# A minibinder against an archaeal thiamine-binding domain

A methionine sat on a helix of the target, offering its long, flexible side chain beside a stretch of hydrophobic strand. That patch belonged to a thiamine-binding protein domain-containing protein from Candidatus Argoarchaeum ethanivorans, and facing it was an 81-residue minibinder. All the structures here, and the effects of every edit, were inferred from computer predictions rather than measured.

The target sequence: MCVTLNVTAELQIVVLGTDDTSMSDFVAIAAATLEKLNINYQITPMGTAVEGSLDDILESVKAIHEAIVSTGAKRIVTHLTIDDRRDRPKGLDGKVASVKSKSH

The starting binder: SDFADVLKARLFNALQNVEDFTLTGVEVEKDGDALEITVTLIDDDGKEEKIKFLFLGIPENPDAVVEIAKEIVKDYIEDNS

This is the structural model for those sequences.
């Protein structure tokens, strides 16, 4: 059995180069792609976080790009910051739980 | 909203010194899980250009949004000059 290590990441996707007013459609496409791939994501006051295996995160970004390009978008700029922590692996929820445990 | 207002002001100030274009507007709108920013520029011929930024995943720090926007606007101007 392979042990699949989860990473956490912050993802920002910037779409340019359309005259179309349907930029909100790109939001819906990206969200539907993440849900279809069963990616855990969370909106926080400090930003948007995603969680999954490294392979799943990278595939989800690729899938979002393909879906957005299929609508006619000409340029996409993506910022992805990955926290691949193998010394003490935690998911988004695990980070919160760990803090509470250590308070005792 | 305070975040959108702060970001709008920060973007308006940061994008003032774009060569050969005049910044005429910045709009910031939160759309569910995303942030939509529209930058409006007028070139030397008076032609209006709109650059729309759609963020899925709002950055933790508004300075990150400003820096991304500055790079994208700079690249746009270089490609269209």
């Amino acid at each position: 059995m392979c042990v699949t290590l989860n990473v956490t990441a912050e993802l920002q996707i910037v779409v340019l180069g359309t005259d179309d007013t349907s930029m909100s459609d790109f939001v819906a496409i990206a969200a539907a792609t993440l849900e279809k791939l069963n990616i855990n994501y969370q909106i926080t006051p400090m930003g948007t976080a995603v969680e999954g295996s490294l392979d799943d995160i990278l595939e989800s970004v690729k899938a979002i790009h393909e879906a957005i390009v299929s609508t006619g978008a000409k340029r996409i700029v993506t910022h992805l910051t990955i926290d691949d922590r193998r010394d003490r692996p935690k998911g988004l929820d695990g980070k919160v739980a760990s803090v509470k445990s250590k308070s005792h | 909203s305070d975040f959108a207002d702060v970001l709008k002001a920060r973007l308006f100030n940061a994008l003032q010194n774009v060569e050969d274009f005049t910044l005429t507007g910045v709009e910031v709108e939160k759309d569910g899980d995303a942030l939509e920013i529209t930058v409006t520029l007028i070139d030397d011929d008076g032609k209006e250009e709109k650059i729309k930024f759609l963020f899925l995943g709002i950055p933790e720090n508004p300075d990150a949004v400003v820096e991304i926007a500055k790079e994208i606007v700079k690249d746009y101007i270089e490609d269209n000059s």

At the outset, the binder's third strand ran through the middle of the interface. Its Phe53 and Phe55 lay against target Val14, its Leu54 met target Val15, Met23 and Phe26, and its Leu56 reached target Ala30. The binder's second helix rested on the target's sheet through Ile68 and Ile72, while binder Asp75 formed a salt bridge with target Arg75.

A script chose the edits, all of them in the binder. Each trial was built on and compared with the parent, meaning the best design up to that point.

## The third strand and the loop beyond it

In trial 1, the binder bearing p.Lys52Leu/p.Leu54Asn was predicted to bind less strongly than the parent. Binder Lys52 had only grazed target Val15, Leu16 and Thr21, whereas Leu54 had nestled among target Val15, Met23 and Phe26. The variant could not be placed reliably, so its contacts were unknown. A short, polar amide plausibly covered that hydrophobic patch poorly, but this trial could not separate the two edits. Neither was kept.

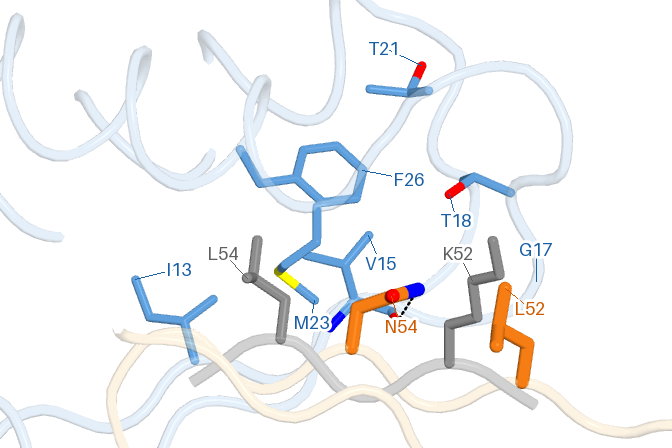
The p.Lys52Leu/p.Leu54Asn edits near target Val15, Thr21, Met23 and Phe26, with old side chains in gray, new ones in orange and target residues in blue. Only one of the repeated predictions is pictured each time, with dashes for its possible hydrogen bonds; the discussion ignores those that don't recur across predictions.

Trial 2, p.Asp31Asn/p.Ile58Arg, was a predicted setback. Asp31, on the binder's first strand, had made slight contact with target Ser24, and Ile58, in the loop after the third strand, had brushed target Met46 and Gly47. Together the edits removed a negative charge and added a positive one. No dependable arrangement of the complex emerged, and such light contacts did not explain the loss. The parent stayed.

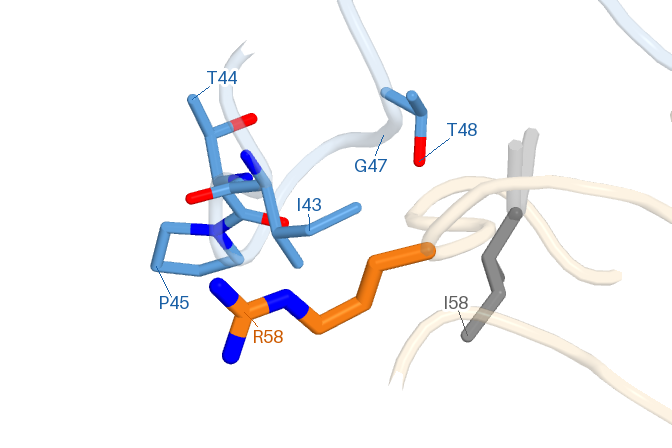
The p.Ile58Arg edit laid onto the parent's pose, near target Ile43, Pro45, Gly47 and Thr48.

Under p.Ile58Glu, in trial 3, modelled binding was impaired. The binder's placement was again uncertain, but this time a single edit was responsible, and it was discarded. Target Met46 and Gly47, which the isoleucine had skimmed, offered no positive charge to pair with a carboxylate. One possible reading was that a charged side chain here lost contact with water and gained no partner in return.

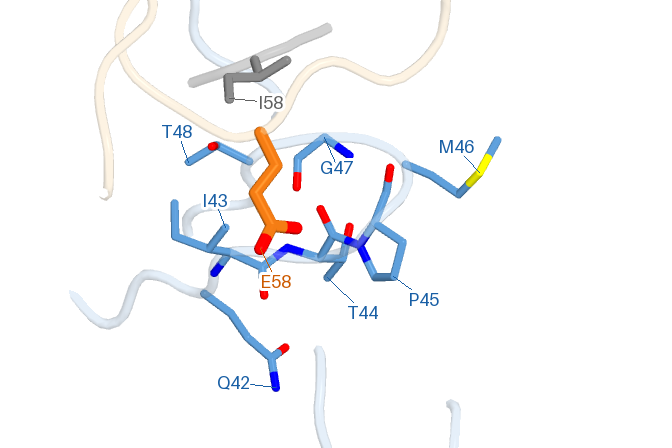
The p.Ile58Glu edit laid onto the parent's pose, beside the target stretch from Gln42 to Thr48.

In trial 4, computed binding by the p.Leu54Thr variant resembled that of the parent. The threonine still touched target Met23 and Phe26, and its backbone formed a hydrogen bond with that of target Val15. Elsewhere, binder Lys52 gained a backbone hydrogen bond with target Gly17, binder Glu29 met target Met23, and binder Leu56 met target Val27. Threonine's branched side chain suits a strand, so better strand pairing may have offset its smaller hydrophobic surface. With no clear gain, leucine remained.

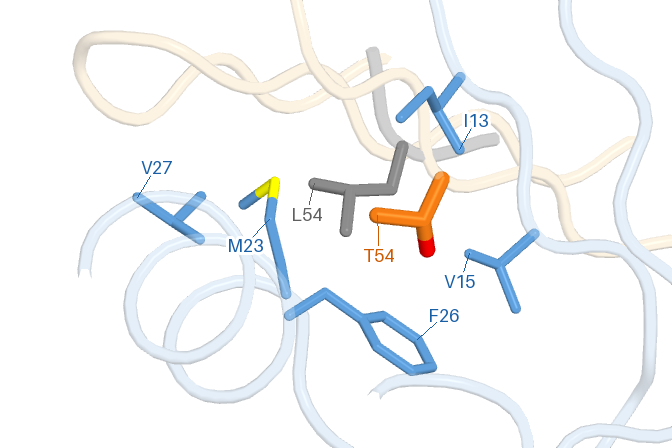
The p.Leu54Thr edit among target Ile13, Val15, Met23, Phe26 and Val27.

## The flanking loops, second strand and helix

For p.Pro59Ile/p.Ile68Thr, trial 5, the predicted effect on binding was unfavorable. Pro59, in the binder's loop, had leaned on target Gln12, and Ile68, in its second helix, on target His79. The variant had no trustworthy position on the target. Losing proline could have loosened the loop, and threonine offered the target's sheet less nonpolar surface than isoleucine. Either might have mattered, and both edits were dropped.

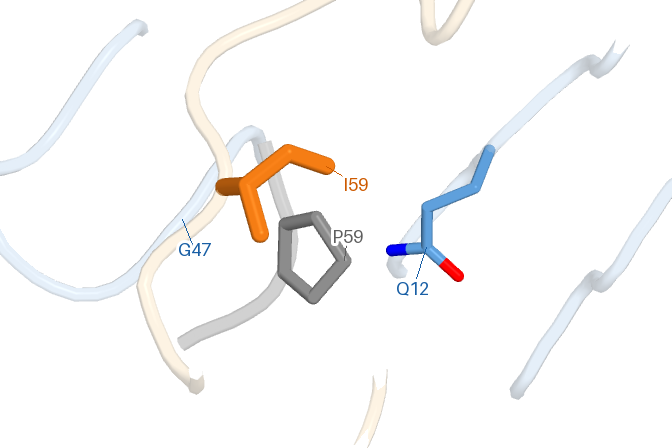
The p.Pro59Ile edit laid onto the parent's pose, with target Gln12 and Gly47.

Carrying p.Ala34Glu/p.Leu56Lys in trial 6, the binder was expected to form a weaker interaction than the parent. Both positions had faced the target's helix: binder Ala34, on the second strand, lay just within reach of Val27, and binder Leu56 rested on Ala30. The new geometry was unresolved. Putting charges against those nonpolar residues was a plausible cost, though neither edit could be blamed alone. The parent was unchanged.

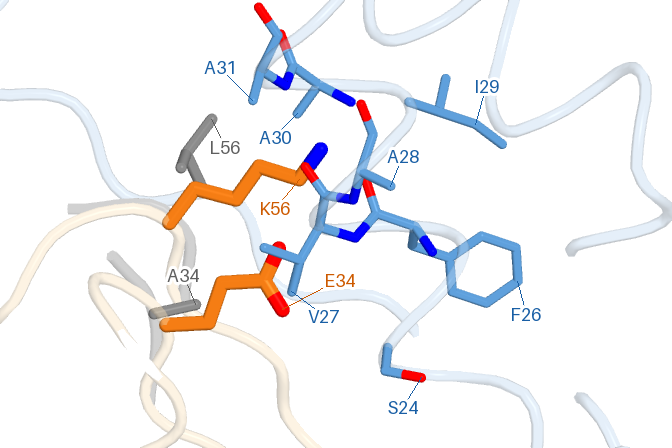
The p.Ala34Glu/p.Leu56Lys edits laid onto the parent's pose, near target Phe26, Val27 and Ala30.

With p.Leu35Ala, in trial 7, the binder was predicted to bind more strongly. This second-strand position made no consistent contact with the target as either leucine or alanine, so the contacts did not explain the gain. The smaller side chain may have changed how the binder's own fold settled. The variant became the parent.

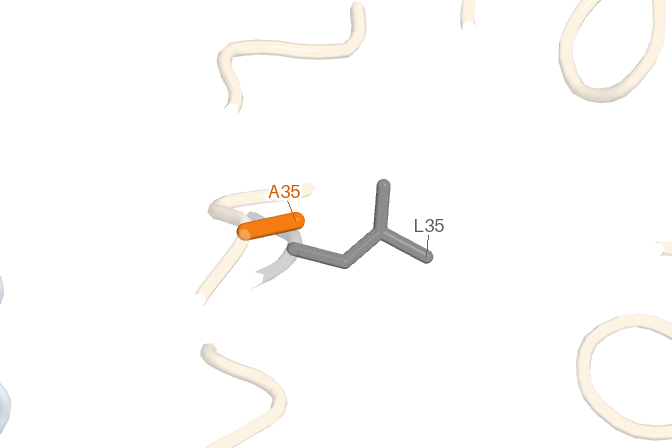
The p.Leu35Ala edit, with no target residue close enough to be drawn.

Trial 8, p.Leu54Lys/p.Asp75Pro, was predicted to be a severe setback. In the new parent, Leu54 shared a backbone hydrogen bond with target Val15 and lay against target Met23 and Phe26, while Asp75 paired with target Arg75. The variant found no reliable binding position. Lysine brought a charge to a hydrophobic patch, and proline removed the salt bridge's acid while potentially distorting the binder's helix. Their shares of the damage were unknown, and neither was retained.

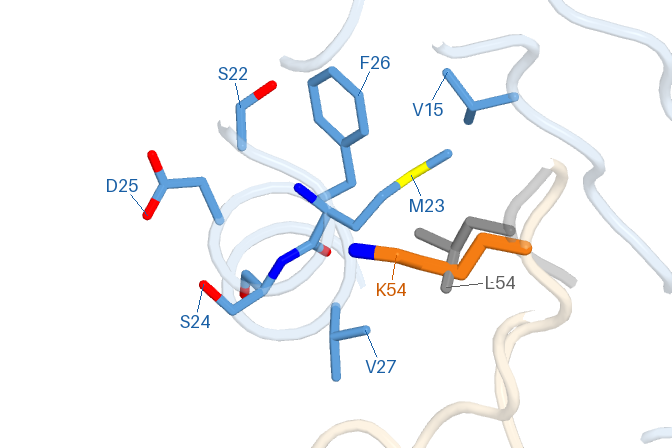
The p.Leu54Lys edit laid onto the parent's pose, near target Val15, Met23 and Phe26.

Under p.Ala34Met, in trial 9, computed binding was impaired. The binder's alanine had only just touched target Val27, and the methionine variant could not be positioned with confidence. Since methionine is uncharged, crowding was a reasonable inference, and one that also fitted the earlier pair containing glutamate here. A light contact did not necessarily mean spare room. Alanine stayed.

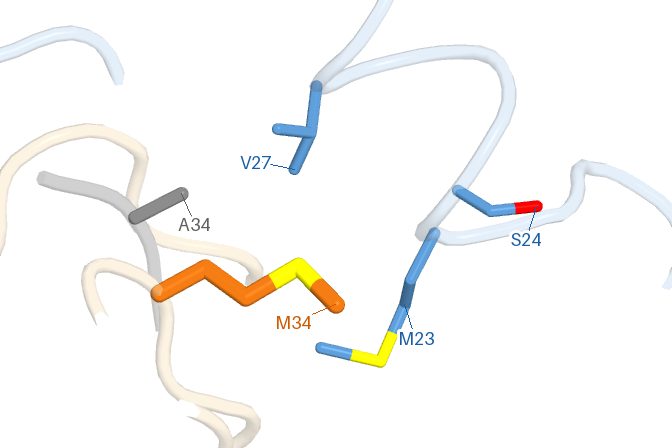
The p.Ala34Met edit beside target Met23, Ser24 and Val27.

In trial 10, predicted binding by the p.Asp33Trp/p.Ile58Tyr variant was much like the parent's. Binder Trp33 kept the aspartate's contact with target Ile43 and added target Thr48. Binder Tyr58 brushed target Gln12 as well as Gly47, and binder Asp31 settled against target Met23. These two loops apparently had space for uncharged aromatic rings, at least in combination, but the added contact brought no clear benefit. The pair was not carried forward.

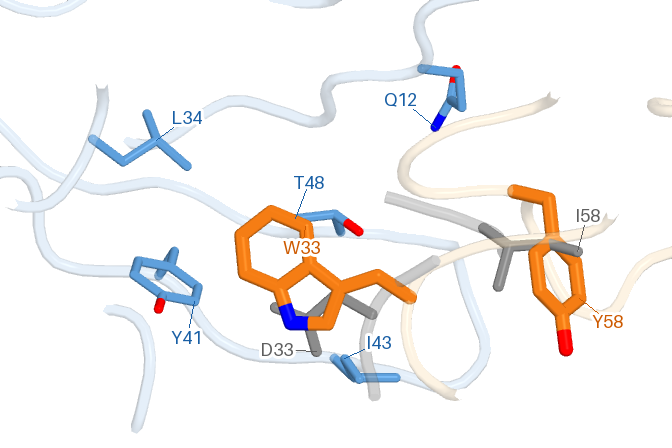
The p.Asp33Trp/p.Ile58Tyr edits with target Gln12, Ile43 and Thr48.

## Along the target's strand and its adjoining loop

For p.Leu54Tyr, trial 11, the computed effect on binding was strongly favorable. Tyrosine preserved the leucine's backbone hydrogen bond with target Val15 and its contacts with target Met23 and Phe26. It also pressed against target Val15, Gly17, Thr21 and Ser22, and formed hydrogen bonds with both the backbone and side chain of Thr21. The likely advantage was a ring that covered the hydrophobic patch while holding a hydroxyl out to the polar loop. Although binder Ile72 lost contact with target Leu16, this variant became the parent.

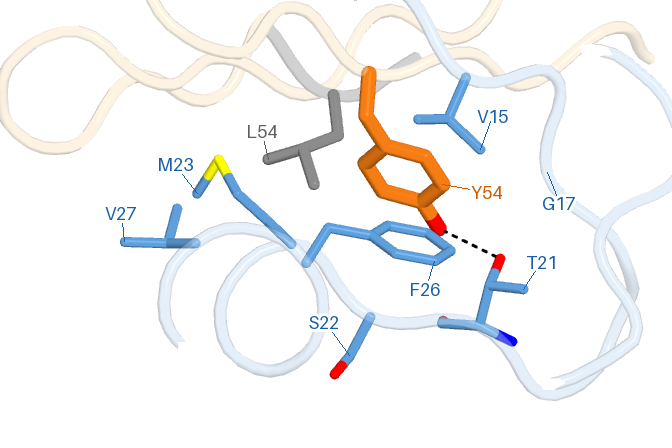
The p.Leu54Tyr edit among target Val15, Gly17, Thr21, Ser22, Met23 and Phe26.

Carrying p.Lys50Arg/p.Phe53Ile in trial 12, the binder formed a much stronger predicted interaction than the parent. On the binder's third strand, Lys50 had lacked a steady partner, while Arg50 just reached target Asp19. Binder Phe53 had sat against target Val14 and Leu16, whereas Ile53 only skimmed those two and Val15. Binder Ile72 regained target Leu16 but left Val14, and binder Pro59 left target Gln12.

The contacts alone did not account for so large a gain. Arginine may have been attracted to the aspartate, and isoleucine may have steadied the strand, but neither was tested alone. Both passed into the new parent.

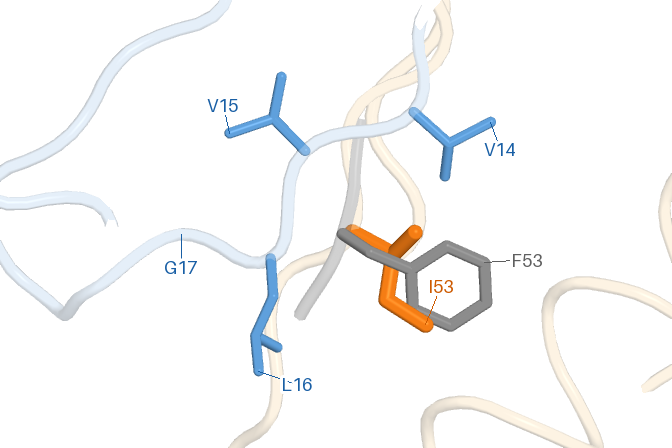
The p.Phe53Ile edit alongside target Val14, Val15, Leu16 and Gly17.

Bearing p.Lys52Pro in trial 13, the binder was expected to hold the target less strongly. Proline retained the lysine's backbone hydrogen bond with target Gly17 and added contact with target Gly17 and Thr18, so the contacts gave no obvious reason for the decline. Its ring restricts backbone angles and removes an amide hydrogen, which may have strained the binder's strand. Lysine was kept.

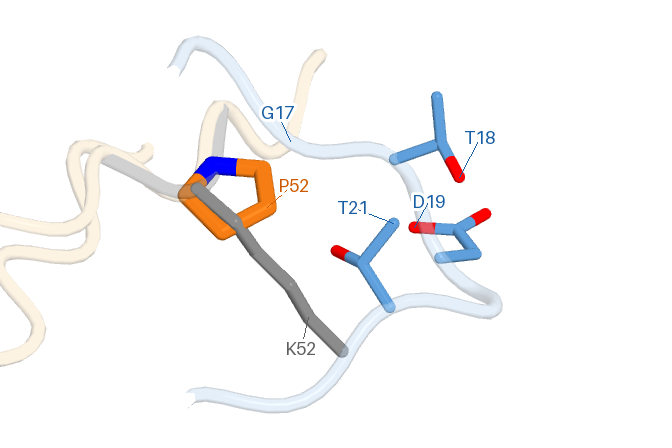
The p.Lys52Pro edit near target Gly17, Thr18, Asp19 and Thr21.

## Around target Met23 and Leu16

Trial 14, p.Asp31Glu, was a wash in the prediction. Both acids made only glancing contact with target Met23, although binder Asp33 gained a hydrogen bond to the backbone of target Thr48. Lengthening the side chain by one carbon while keeping its charge seemed to matter little here, and the parent stood.

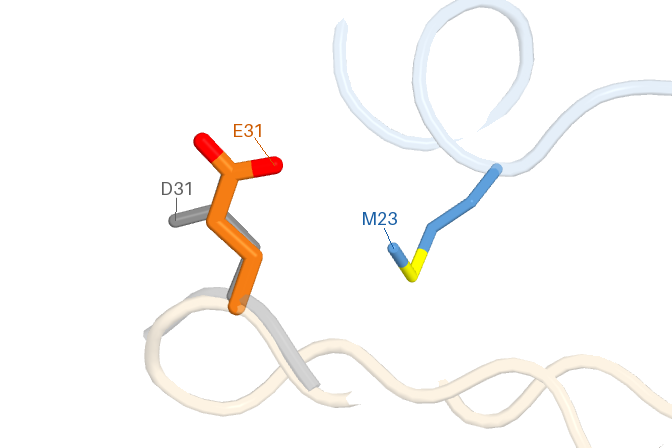
The p.Asp31Glu edit next to target Met23.

Under p.Tyr54Asn, in trial 15, modelled binding was greatly impaired. Asparagine kept the backbone hydrogen bond with target Val15 and still touched target Phe26, but lost the contacts with target Gly17, Thr21, Ser22 and Met23, including the hydrogen bonds to Thr21. Binder Glu60 also parted from target Pro45, and binder Ile72 from target Leu16. New contacts from binder Asp33 to target Gly47 and Thr48, and from binder Pro59 to target Gln12, did not compensate. Asparagine could offer hydrogen bonds, but was apparently too short to deliver them or cover the patch. Tyrosine remained.

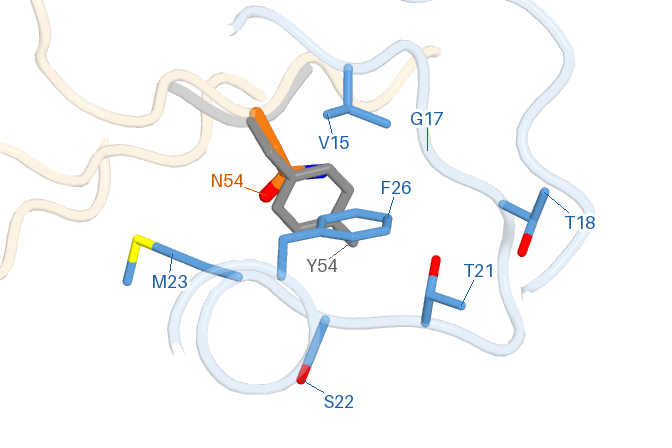
The p.Tyr54Asn edit with target Val15, Gly17, Thr21, Met23 and Phe26.

In trial 16, computed binding by the p.Tyr76Asp variant roughly matched the parent's. On the binder's second helix, aspartate maintained the tyrosine's contact with target Leu16 and added a salt bridge to target Lys74, while neighboring binder Asp75 lost its close packing with target Arg75. The changes may have cancelled, or competition from water may have made the new bridge worth little. The edit was not adopted.

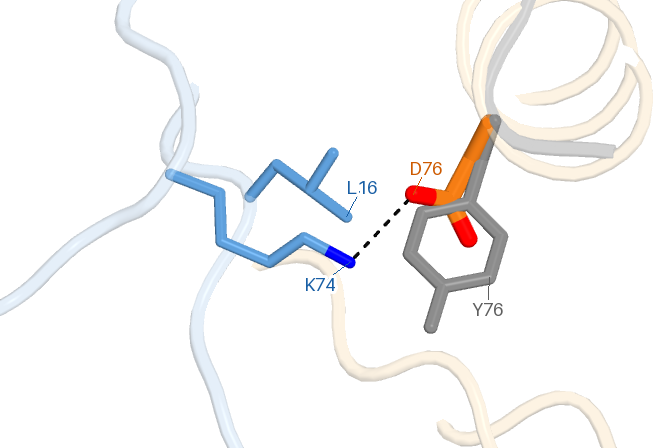
The p.Tyr76Asp edit with target Leu16 and Lys74.

## The interface as a whole

The best design came from trial 12 and carried p.Leu35Ala/p.Lys50Arg/p.Phe53Ile/p.Leu54Tyr. Its predicted binding was far better than that of the start, and its interface was modelled with confidence.

The final binder: SDFADVLKARLFNALQNVEDFTLTGVEVEKDGDAAEITVTLIDDDGKEERIKIYFLGIPENPDAVVEIAKEIVKDYIEDNS

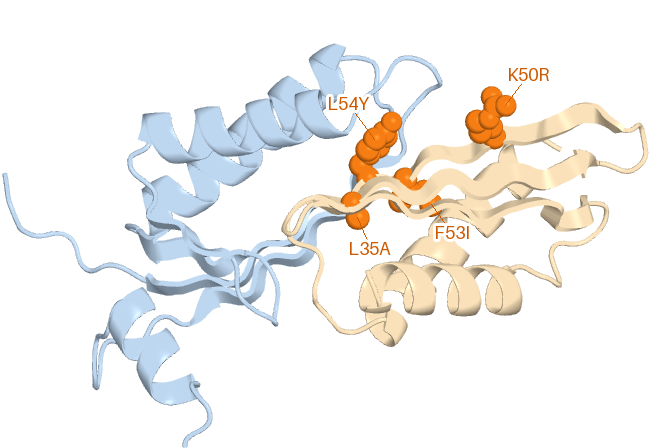
The whole final complex, with the target in pale blue, the binder in pale orange and side chains that differ from the start as orange spheres.

The predictions favored a binder strand paired with the target's backbone, joining binder Lys52, Tyr54 and Leu56 to target Gly17, Val15 and Ile13, respectively. The clearest side-chain preference was tyrosine at binder position 54, with a ring for target Met23 and Phe26 and a hydroxyl for target Thr21. Binder Arg50 and Ile53 were favored as a pair, and Ala35 helped without steadily touching the target.

Around that center, the favored design laid hydrophobic side chains on the target's sheet: binder Phe55 and Ile68 on target Val14, and binder Ile72 and Tyr76 on target Leu16, though aspartate served about as well at 76. An acid at binder position 75 paired with target Arg75, and the small binder Ala34 fitted against target Met23.

Within the binder, the predictions argued against asparagine at 54, proline at 52, methionine at 34 and glutamate at 58. Lysine at 54 or 56, arginine at 58 and proline at 75 also looked worth avoiding, though that evidence came only from paired edits.